# A minibinder for the PTS sugar transporter subunit IIB

## The starting design

The starting design is a 66-residue minibinder with three helices. It sits against the PTS sugar transporter subunit IIB from Brachyspira, or possibly just one domain of it.

Target: MKKILVVCRTGMGTSMLLKIKVEQIISSLNLDAEVYHDVTSAISVYNDIDILITMKDLADEFKGKFPIVIGVASINKEEIKSKILEALK

Starting binder: SILSRKEMMKIIEKAMREYLPENLGAPGEEDAEDYMSAEEIKMNVYKILKKKYPKNERLIYRILFQ

Computed backbone of the complex, before any changes:
């Protein structure tokens, strides 16, 4: 089971939107994953995160700090799905 | 009645799942008539939920925008 953390610099409401899209994609792909969301400042509270998903501008700051870091340009279902599939190969 | 943050977060998430458009925040799609940014979705959810939960207006705002 993979643990996915979704964060956005603009706060809890935006991270919730991104999480909802990620959950829909995870379900459609029938992947065994648990999805969390939070504000950026709470990242250090989380342990054993396999995949960090965030906006592209923030993703560069966390490169190398998580096994997989995915930066998206928008909350776009097809972009997010493509990047998740690529990361899990 | 006045709801807890945890209860209100569940209500907000449910509303977002019902309102989430296909074109949420897509770059280059800002001119589409059905385009809706993340900020627009949050404002729409805020407007709907403050009508349903008027005593919880500040909590709704804090969760959505802070």
């Amino acid at each position: 089971m993979k643990k996915i953390l979704v964060v956005c610099r603009t706060g809890m409401g935006t991270s919730m939107l991104l999480k909802i899209k990620v959950e829909q994609i995870i379900s459609s792909l029938n992947l065994d994953a648990e999805v969390y969301h939070d504000v950026t400042s709470a990242i250090s509270v989380y342990n054993d995160i396999d995949i960090l998903i965030t906006m592209k501008d923030l993703a560069d700051e966390f490169k190398g700090k998580f096994p997989i870091v995915i930066g998206v340009a928008s909350i776009n279902k097809e972009e997010i799905k493509s990047k998740i599939l690529e990361a899990l190969k | 009645s006045i709801l807890s943050r945890k209860e209100m977060m569940k209500i907000i998430e449910k509303a977002m799942r019902e309102y989430l458009p296909e074109n949420l925040g897509a770059p280059g799609e800002e001119d589409a008539e059905d385009y809706m940014s993340a900020e627009e979705i949050k404002m729409n959810v805020y407007k709907i939920l403050k009508k349903k939960y008027p005593k919880n207006e500040r909590l709704i705002y804090r969760i959505l925008f802070q």

The binder's first helix lays M9, I12, E13, M16, R17, L20 and L24 along a largely greasy target surface that includes M12, M16, L17 and I20. Binder E13 and R17 also form salt bridges with target K19 and E23, respectively. The second helix reaches target G13, T14 and L17, and the third hydrogen-bonds to the backbone of target G13.

Every structure and every effect on binding here comes from computer prediction, with nothing measured. Each mutant is compared with the parent sequence, the best design up to that point. Residues belong to the binder unless labelled as the target's.

## E13→W/L20→A/L24→R/I63→M

E13 pairs with target K19, L20 and L24 lie against target K21, and I63 bonds to the target's backbone. Honestly, this mutant looks like a step backward in predicted binding. No reliable pose emerges. Losing a salt bridge and both leucines could explain it, but the edits cannot be separated.

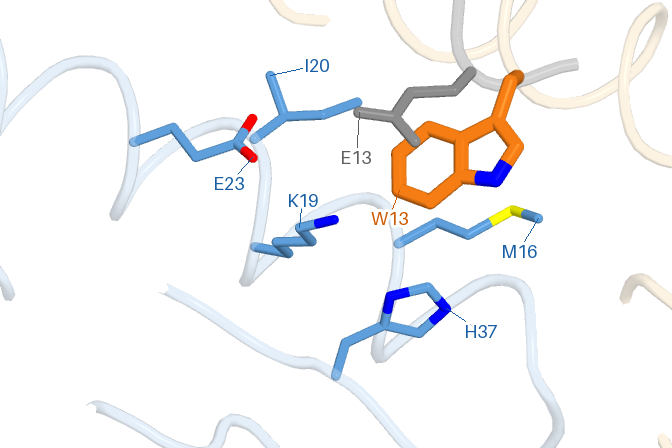
E13→W beside target M16, K19, I20 and E23, with the old side chain gray, the new one orange and target residues blue. Each close-up shows one of several predicted models, with close polar atoms joined by dashes; the text counts only contacts that most of the models share.

## P21→Y

P21, in the first helix, only grazes target K21. If I had to sum up the prediction in a word, it'd be better. Y21 makes no lasting contact, but L20 now meets target L17 and A38 meets target I75. Proline strains a helix, so removing it may let the binder settle. This mutant becomes the parent sequence.

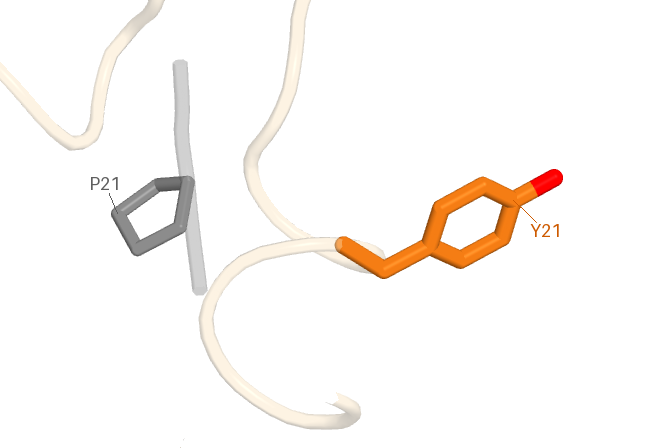
P21→Y, with the old binder laid onto the new pose and no target residue near enough to draw.

## E13→D/R17→A/I63→L

E13 and R17 supply salt bridges to target K19 and E23, while I63 bonds to the backbone of target M12 and G13. Provided these edits are present, the binder's hold is expected to loosen sharply. The placement becomes uncertain. Aspartate has less reach than glutamate and alanine has no charge, so both ionic pairs may suffer.

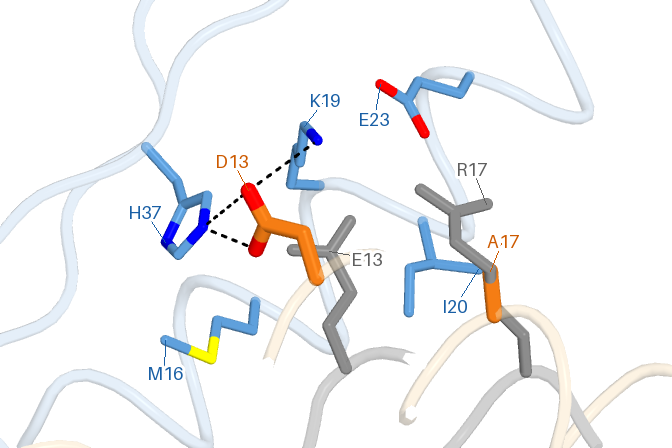
E13→D and R17→A near target M16, K19, I20 and E23.

## M9→Y/E33→Y/K42→Y/I63→F

M9 rests on target M12 and M16, E33 brushes target K21, K42 hydrogen-bonds to target T14, and I63 holds the target's backbone. The modelled interface after these edits is plausibly less stable. Y9 adds a hydrogen bond to target H37 and F63 leans on the target methionines, but the bonds to target T14 and G13 disappear. The rings may be too bulky together.

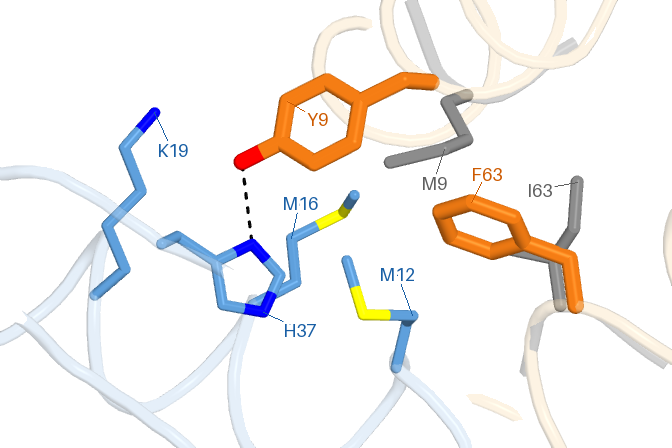
M9→Y and I63→F with target M12, M16, K19 and H37.

## L24→F/E29→A/K42→L

In this parent sequence L24 and E29 have no steady partner, while K42 touches target G13 and bonds to target T14. In this binder, the edits boost predicted binding. F24 and A29 stay clear of the target, L42 still covers target G13, and L64 gains a backbone bond to that glycine. Removing a charge from this snug spot may help, though no edit is tested alone. All three are carried forward.

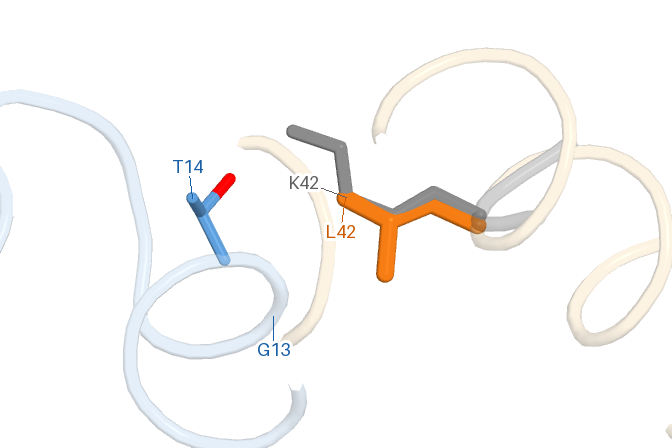
K42→L next to target G13 and T14.

## A26→P

A26 lies in a loop without regular target contact. The A26→P variant is predicted to bind the target about as well. P26 finds no partner either, and D34 loses a hydrogen bond to target N76, apparently at little cost. The parent sequence stays.

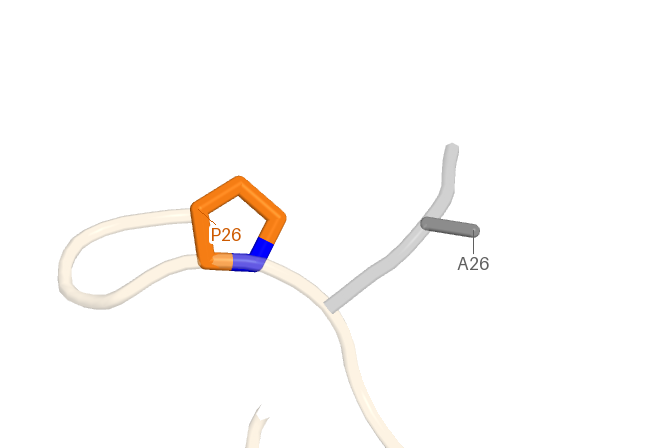
A26→P, with the old binder superposed on the new pose and no target residue within drawing range.

## M9→W

M9 nestles against target M12 and M16. Honestly, the modelled mutant looks like a step backward. W9 keeps those neighbours and hydrogen-bonds to target H37, as Y9 does, so the contacts alone don't explain the decline. Flexible methionine may simply fit better than a rigid ring.

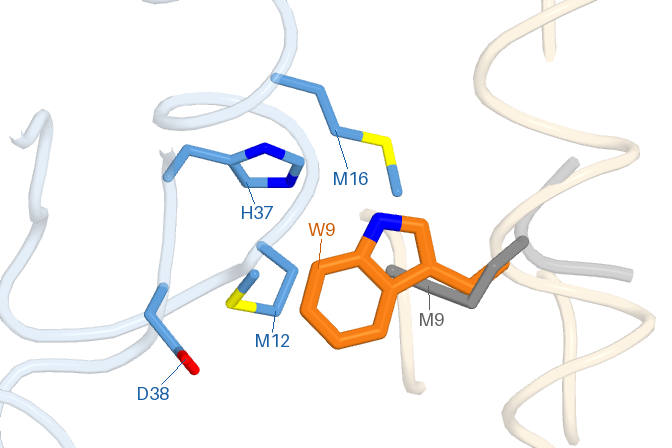
M9→W among target M12, M16, H37 and D38.

## L20→S/L42→E/F65→W

L20 contacts target L17, L42 covers target G13, and F65 skims target G11. Summed up briefly, the prediction is much worse. S20 drops out of the interface, E42 meets target L17 and hydrogen-bonds to target T14, and W65 remains marginal. The new bonds probably cannot repay the loss of greasy contact and the burial of a charge.

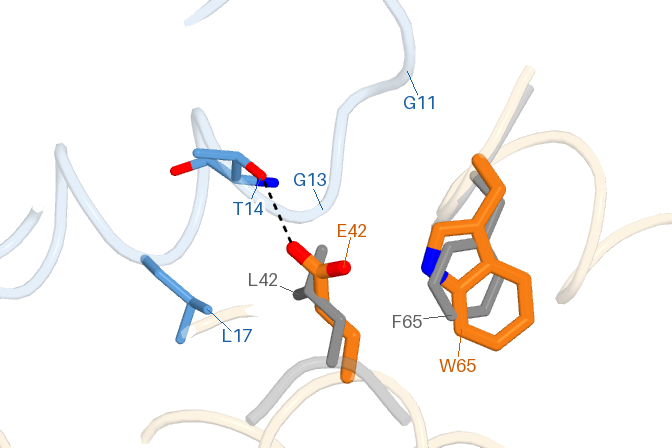
L42→E and F65→W near target G11, G13, T14 and L17.

## L64→E

L64, in the third helix, bonds through its backbone to target G13. With L64→E present, the binder's hold is expected to loosen. That bond vanishes and the pose shifts: R5 pairs with target D38, while M9 leaves target M16 and L20 leaves target L17. Even a backbone contact can depend on its side chain, perhaps because leucine helps position the helix.

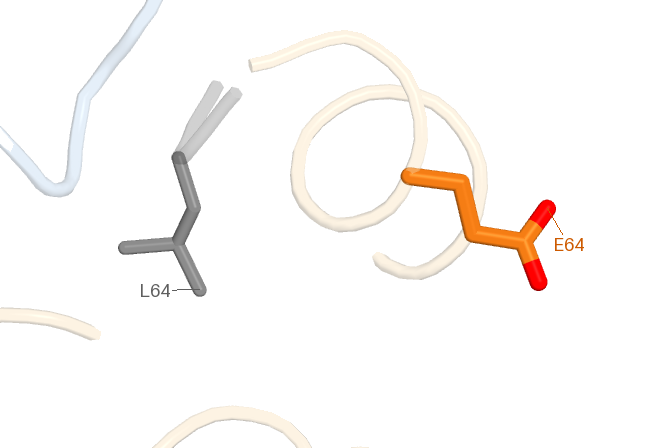
L64→E, with the old binder overlaid on the new pose and no target residue close enough to show.

## E33→V/I41→L/L64→I

E33 now forms a salt bridge with target K21, I41 rests on target L17, and L64 bonds to target G13. The predicted interface after these edits is plausibly less stable. L41 and I64 preserve their contacts, but V33 hardly reaches target K21. The lost bridge is one suspect, and altered side-chain shape is another.

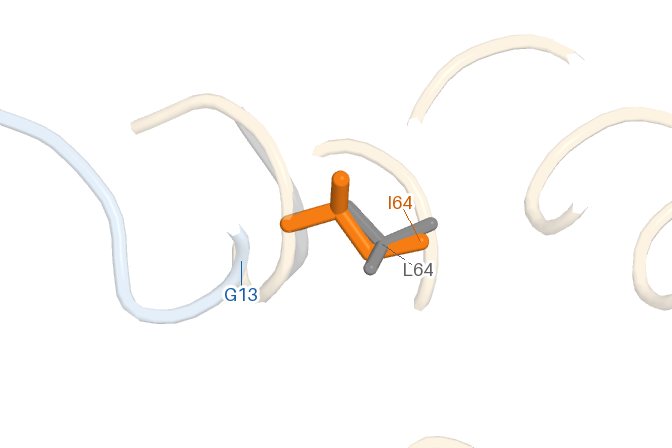
L64→I beside target G13.

## E33→D/A38→V/L42→M/I63→F

E33 pairs with target K21, A38 touches target I75, L42 covers target G13, and I63 bonds to target M12 and G13. In this binder, the combination reduces computed binding. D33 turns to target I75 and N76, V38 and M42 reach target L17, and F63 leans on the target methionines. However, L64 loses its backbone bond and M9 loses target M16, so the added bulk may disturb the seating.

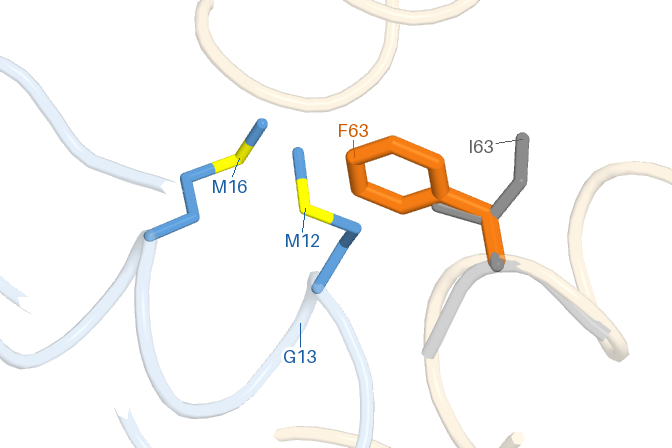
I63→F against target M12, G13 and M16.

## E30→P/E33→K/D34→S/Q66→N

Among these loop residues, E30 has no steady partner, E33 pairs with target K21, D34 bonds to target N76, and Q66 grazes target G11. The variant is predicted to bind the target better. P30 settles on target E78, P27 gains target Q24, and L20 spreads onto target I20 and K21. K33 and S34 make no lasting contact, and N66 stays peripheral.

Proline may stiffen the loop while removing an acid near target E78, though the credit cannot be divided. The E33 bridge is evidently dispensable in this setting. This mutant becomes the parent sequence.

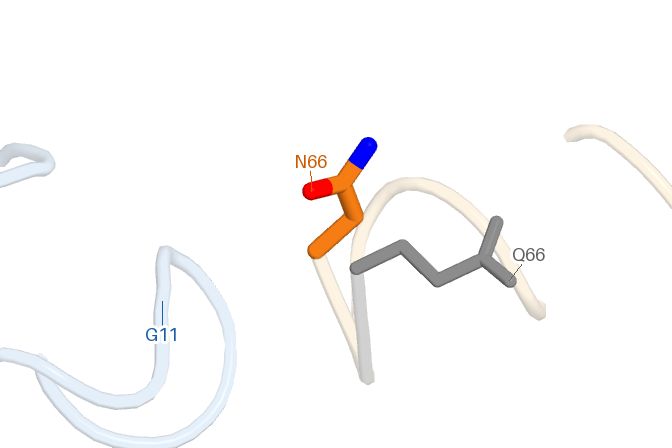
Q66→N near target G11.

## A29→F/I41→M/L64→S

The backbones of A29 and L64 bond to target K77 and G13, respectively, and I41 sits on target L17. Honestly, this mutant looks like a step backward in the prediction. Those contacts all survive, and M41 adds target I75, so the contacts leave the result unexplained.

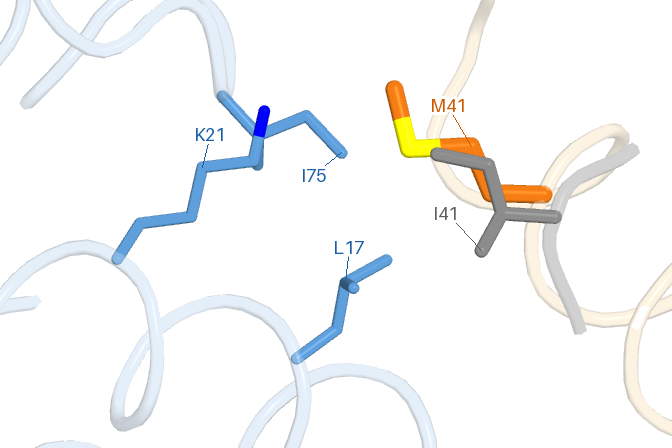
I41→M with target L17, K21 and I75.

## K14→N/Y21→I/S34→Q

None of these residues steadily touches the target. If I had to sum up the computed effect in a word, it'd be neutral. The replacements also stay out of the interface, and the parent sequence is kept. This fits the idea that position 21 benefits more from losing proline than from gaining tyrosine.

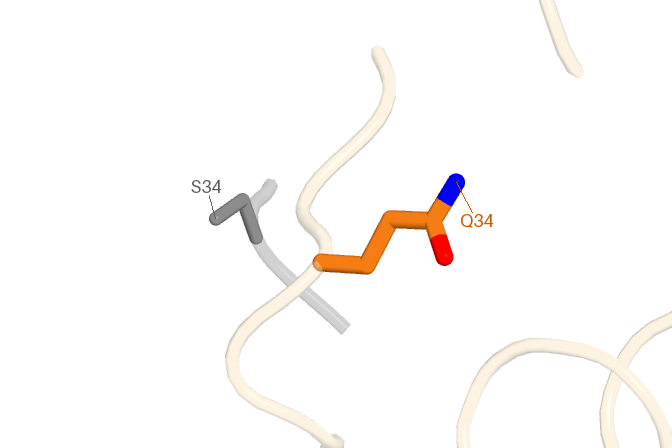
S34→Q, with no target residue near enough to draw.

## R17→N

R17 lies across target I20 and pairs with target E23, despite the like charge of target K19 nearby. Provided asparagine is present, the predicted hold loosens. N17 still touches target I20 but forms no salt bridge. This lone edit suggests that the attraction to target E23 outweighs the repulsion from target K19.

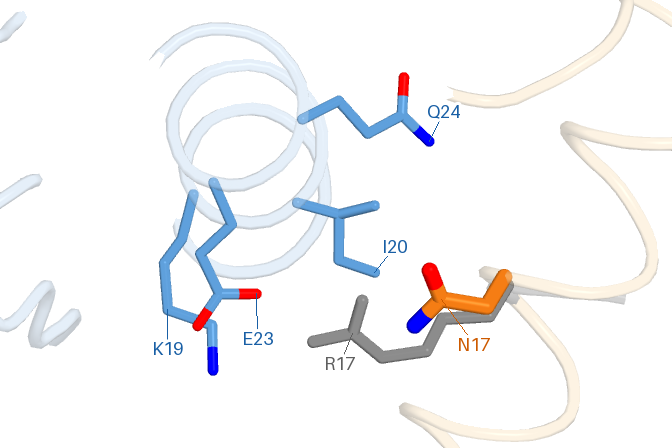
R17→N beside target K19, I20, E23 and Q24.

## Y19→F

Y19, in the first helix, has no consistent target contact. The modelled interface after Y19→F is plausibly as stable as before. F19 is equally uninvolved, so the hydroxyl seems unimportant for recognition. The edit is not kept.

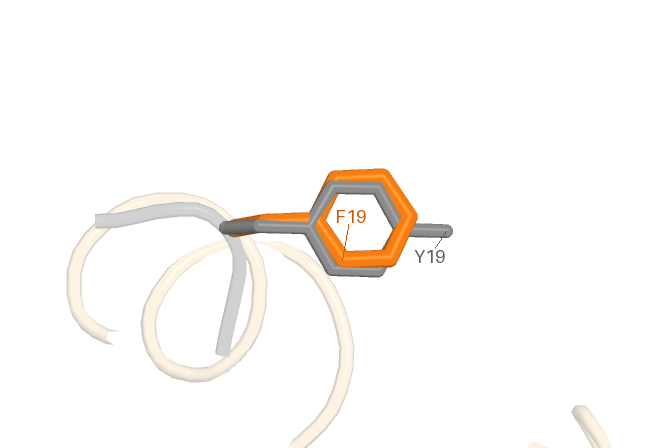
Y19→F, with no target residue within drawing range.

## P27→N/M36→Q/L42→I

P27 contacts target Q24 and bonds through its backbone to target K77, M36 brushes target I75, and L42 covers target G13. In this binder, these edits greatly reduce predicted binding. N27 keeps the bond but loses target Q24, Q36 remains marginal, and I42 adds target T14. Meanwhile A29 lets go of target K77 and P30 of target E78, suggesting that the loop may need P27 to hold its shape.

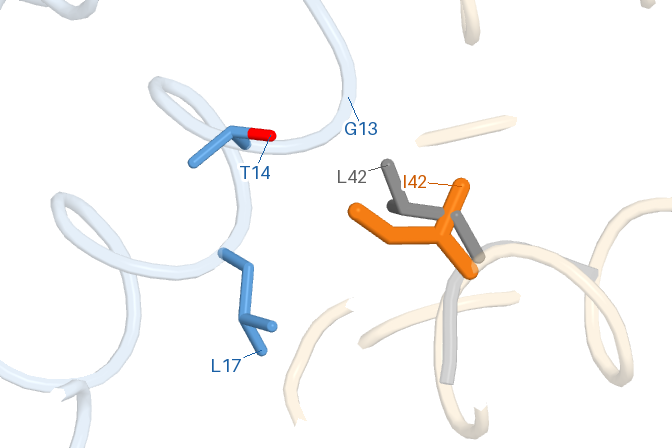
L42→I near target G13, T14 and L17.

## P30→R/I41→L/I63→V/F65→E

P30 rests on target E78, I41 on target L17, I63 bonds to target G13, and F65 skims target T10. The variant is predicted to bind the target far worse. It has no trustworthy pose from which to read contacts. A floppier loop or a disturbed third helix could be responsible.

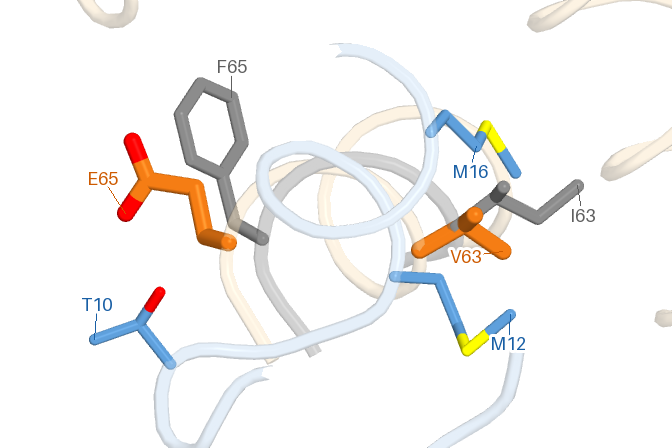
I63→V and F65→E near target T10, M12 and M16.

## The final design

The best design carries P21→Y/L24→F/E29→A/E30→P/E33→K/D34→S/K42→L/Q66→N. It is predicted to bind far better than the start, with a confidently modelled interface.

Final binder: SILSRKEMMKIIEKAMREYLYENFGAPGAPDAKSYMSAEEILMNVYKILKKKYPKNERLIYRILFN

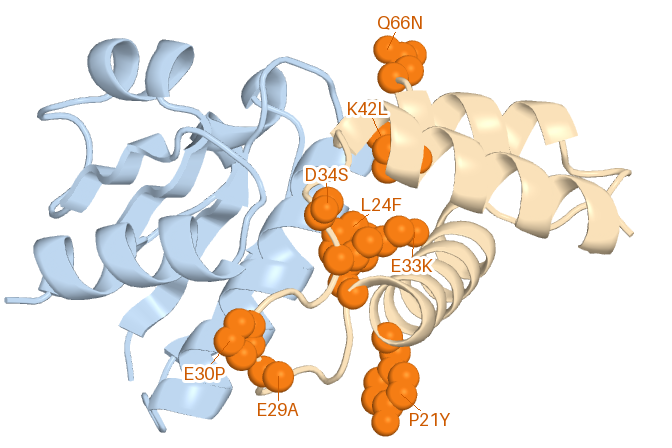
The whole final complex, with the target pale blue, the binder pale orange and side chains that differ from the start as orange spheres.

## What this target wants from a binder

The predictions favor aliphatic side chains over the target's M12, M16, L17 and I20, supplied by binder M9, I12, M16, L20 and I41. At the edge of that patch they favor a long positive side chain, R17, for target E23. E13 pairs with target K19, although it is never edited alone.

Around target G13, the favored arrangement has L42 lying on the glycine while the backbones of I63 and L64 hydrogen-bond to it. Small A38 meets target I75. In the loop, P27 and P30 rest on target Q24 and E78, the backbones of P27 and A29 bond to target K77, and acidic D31 pairs with target K21.

The predictions argue against proline at binder position 21, tryptophan at 9, asparagine at 17 and glutamate at 64. Less directly, they discourage a polar residue at 20, a charge at 42 and removal of the loop prolines. Extra contacts alone are a poor guide, since several mutants gain them and still lose predicted binding.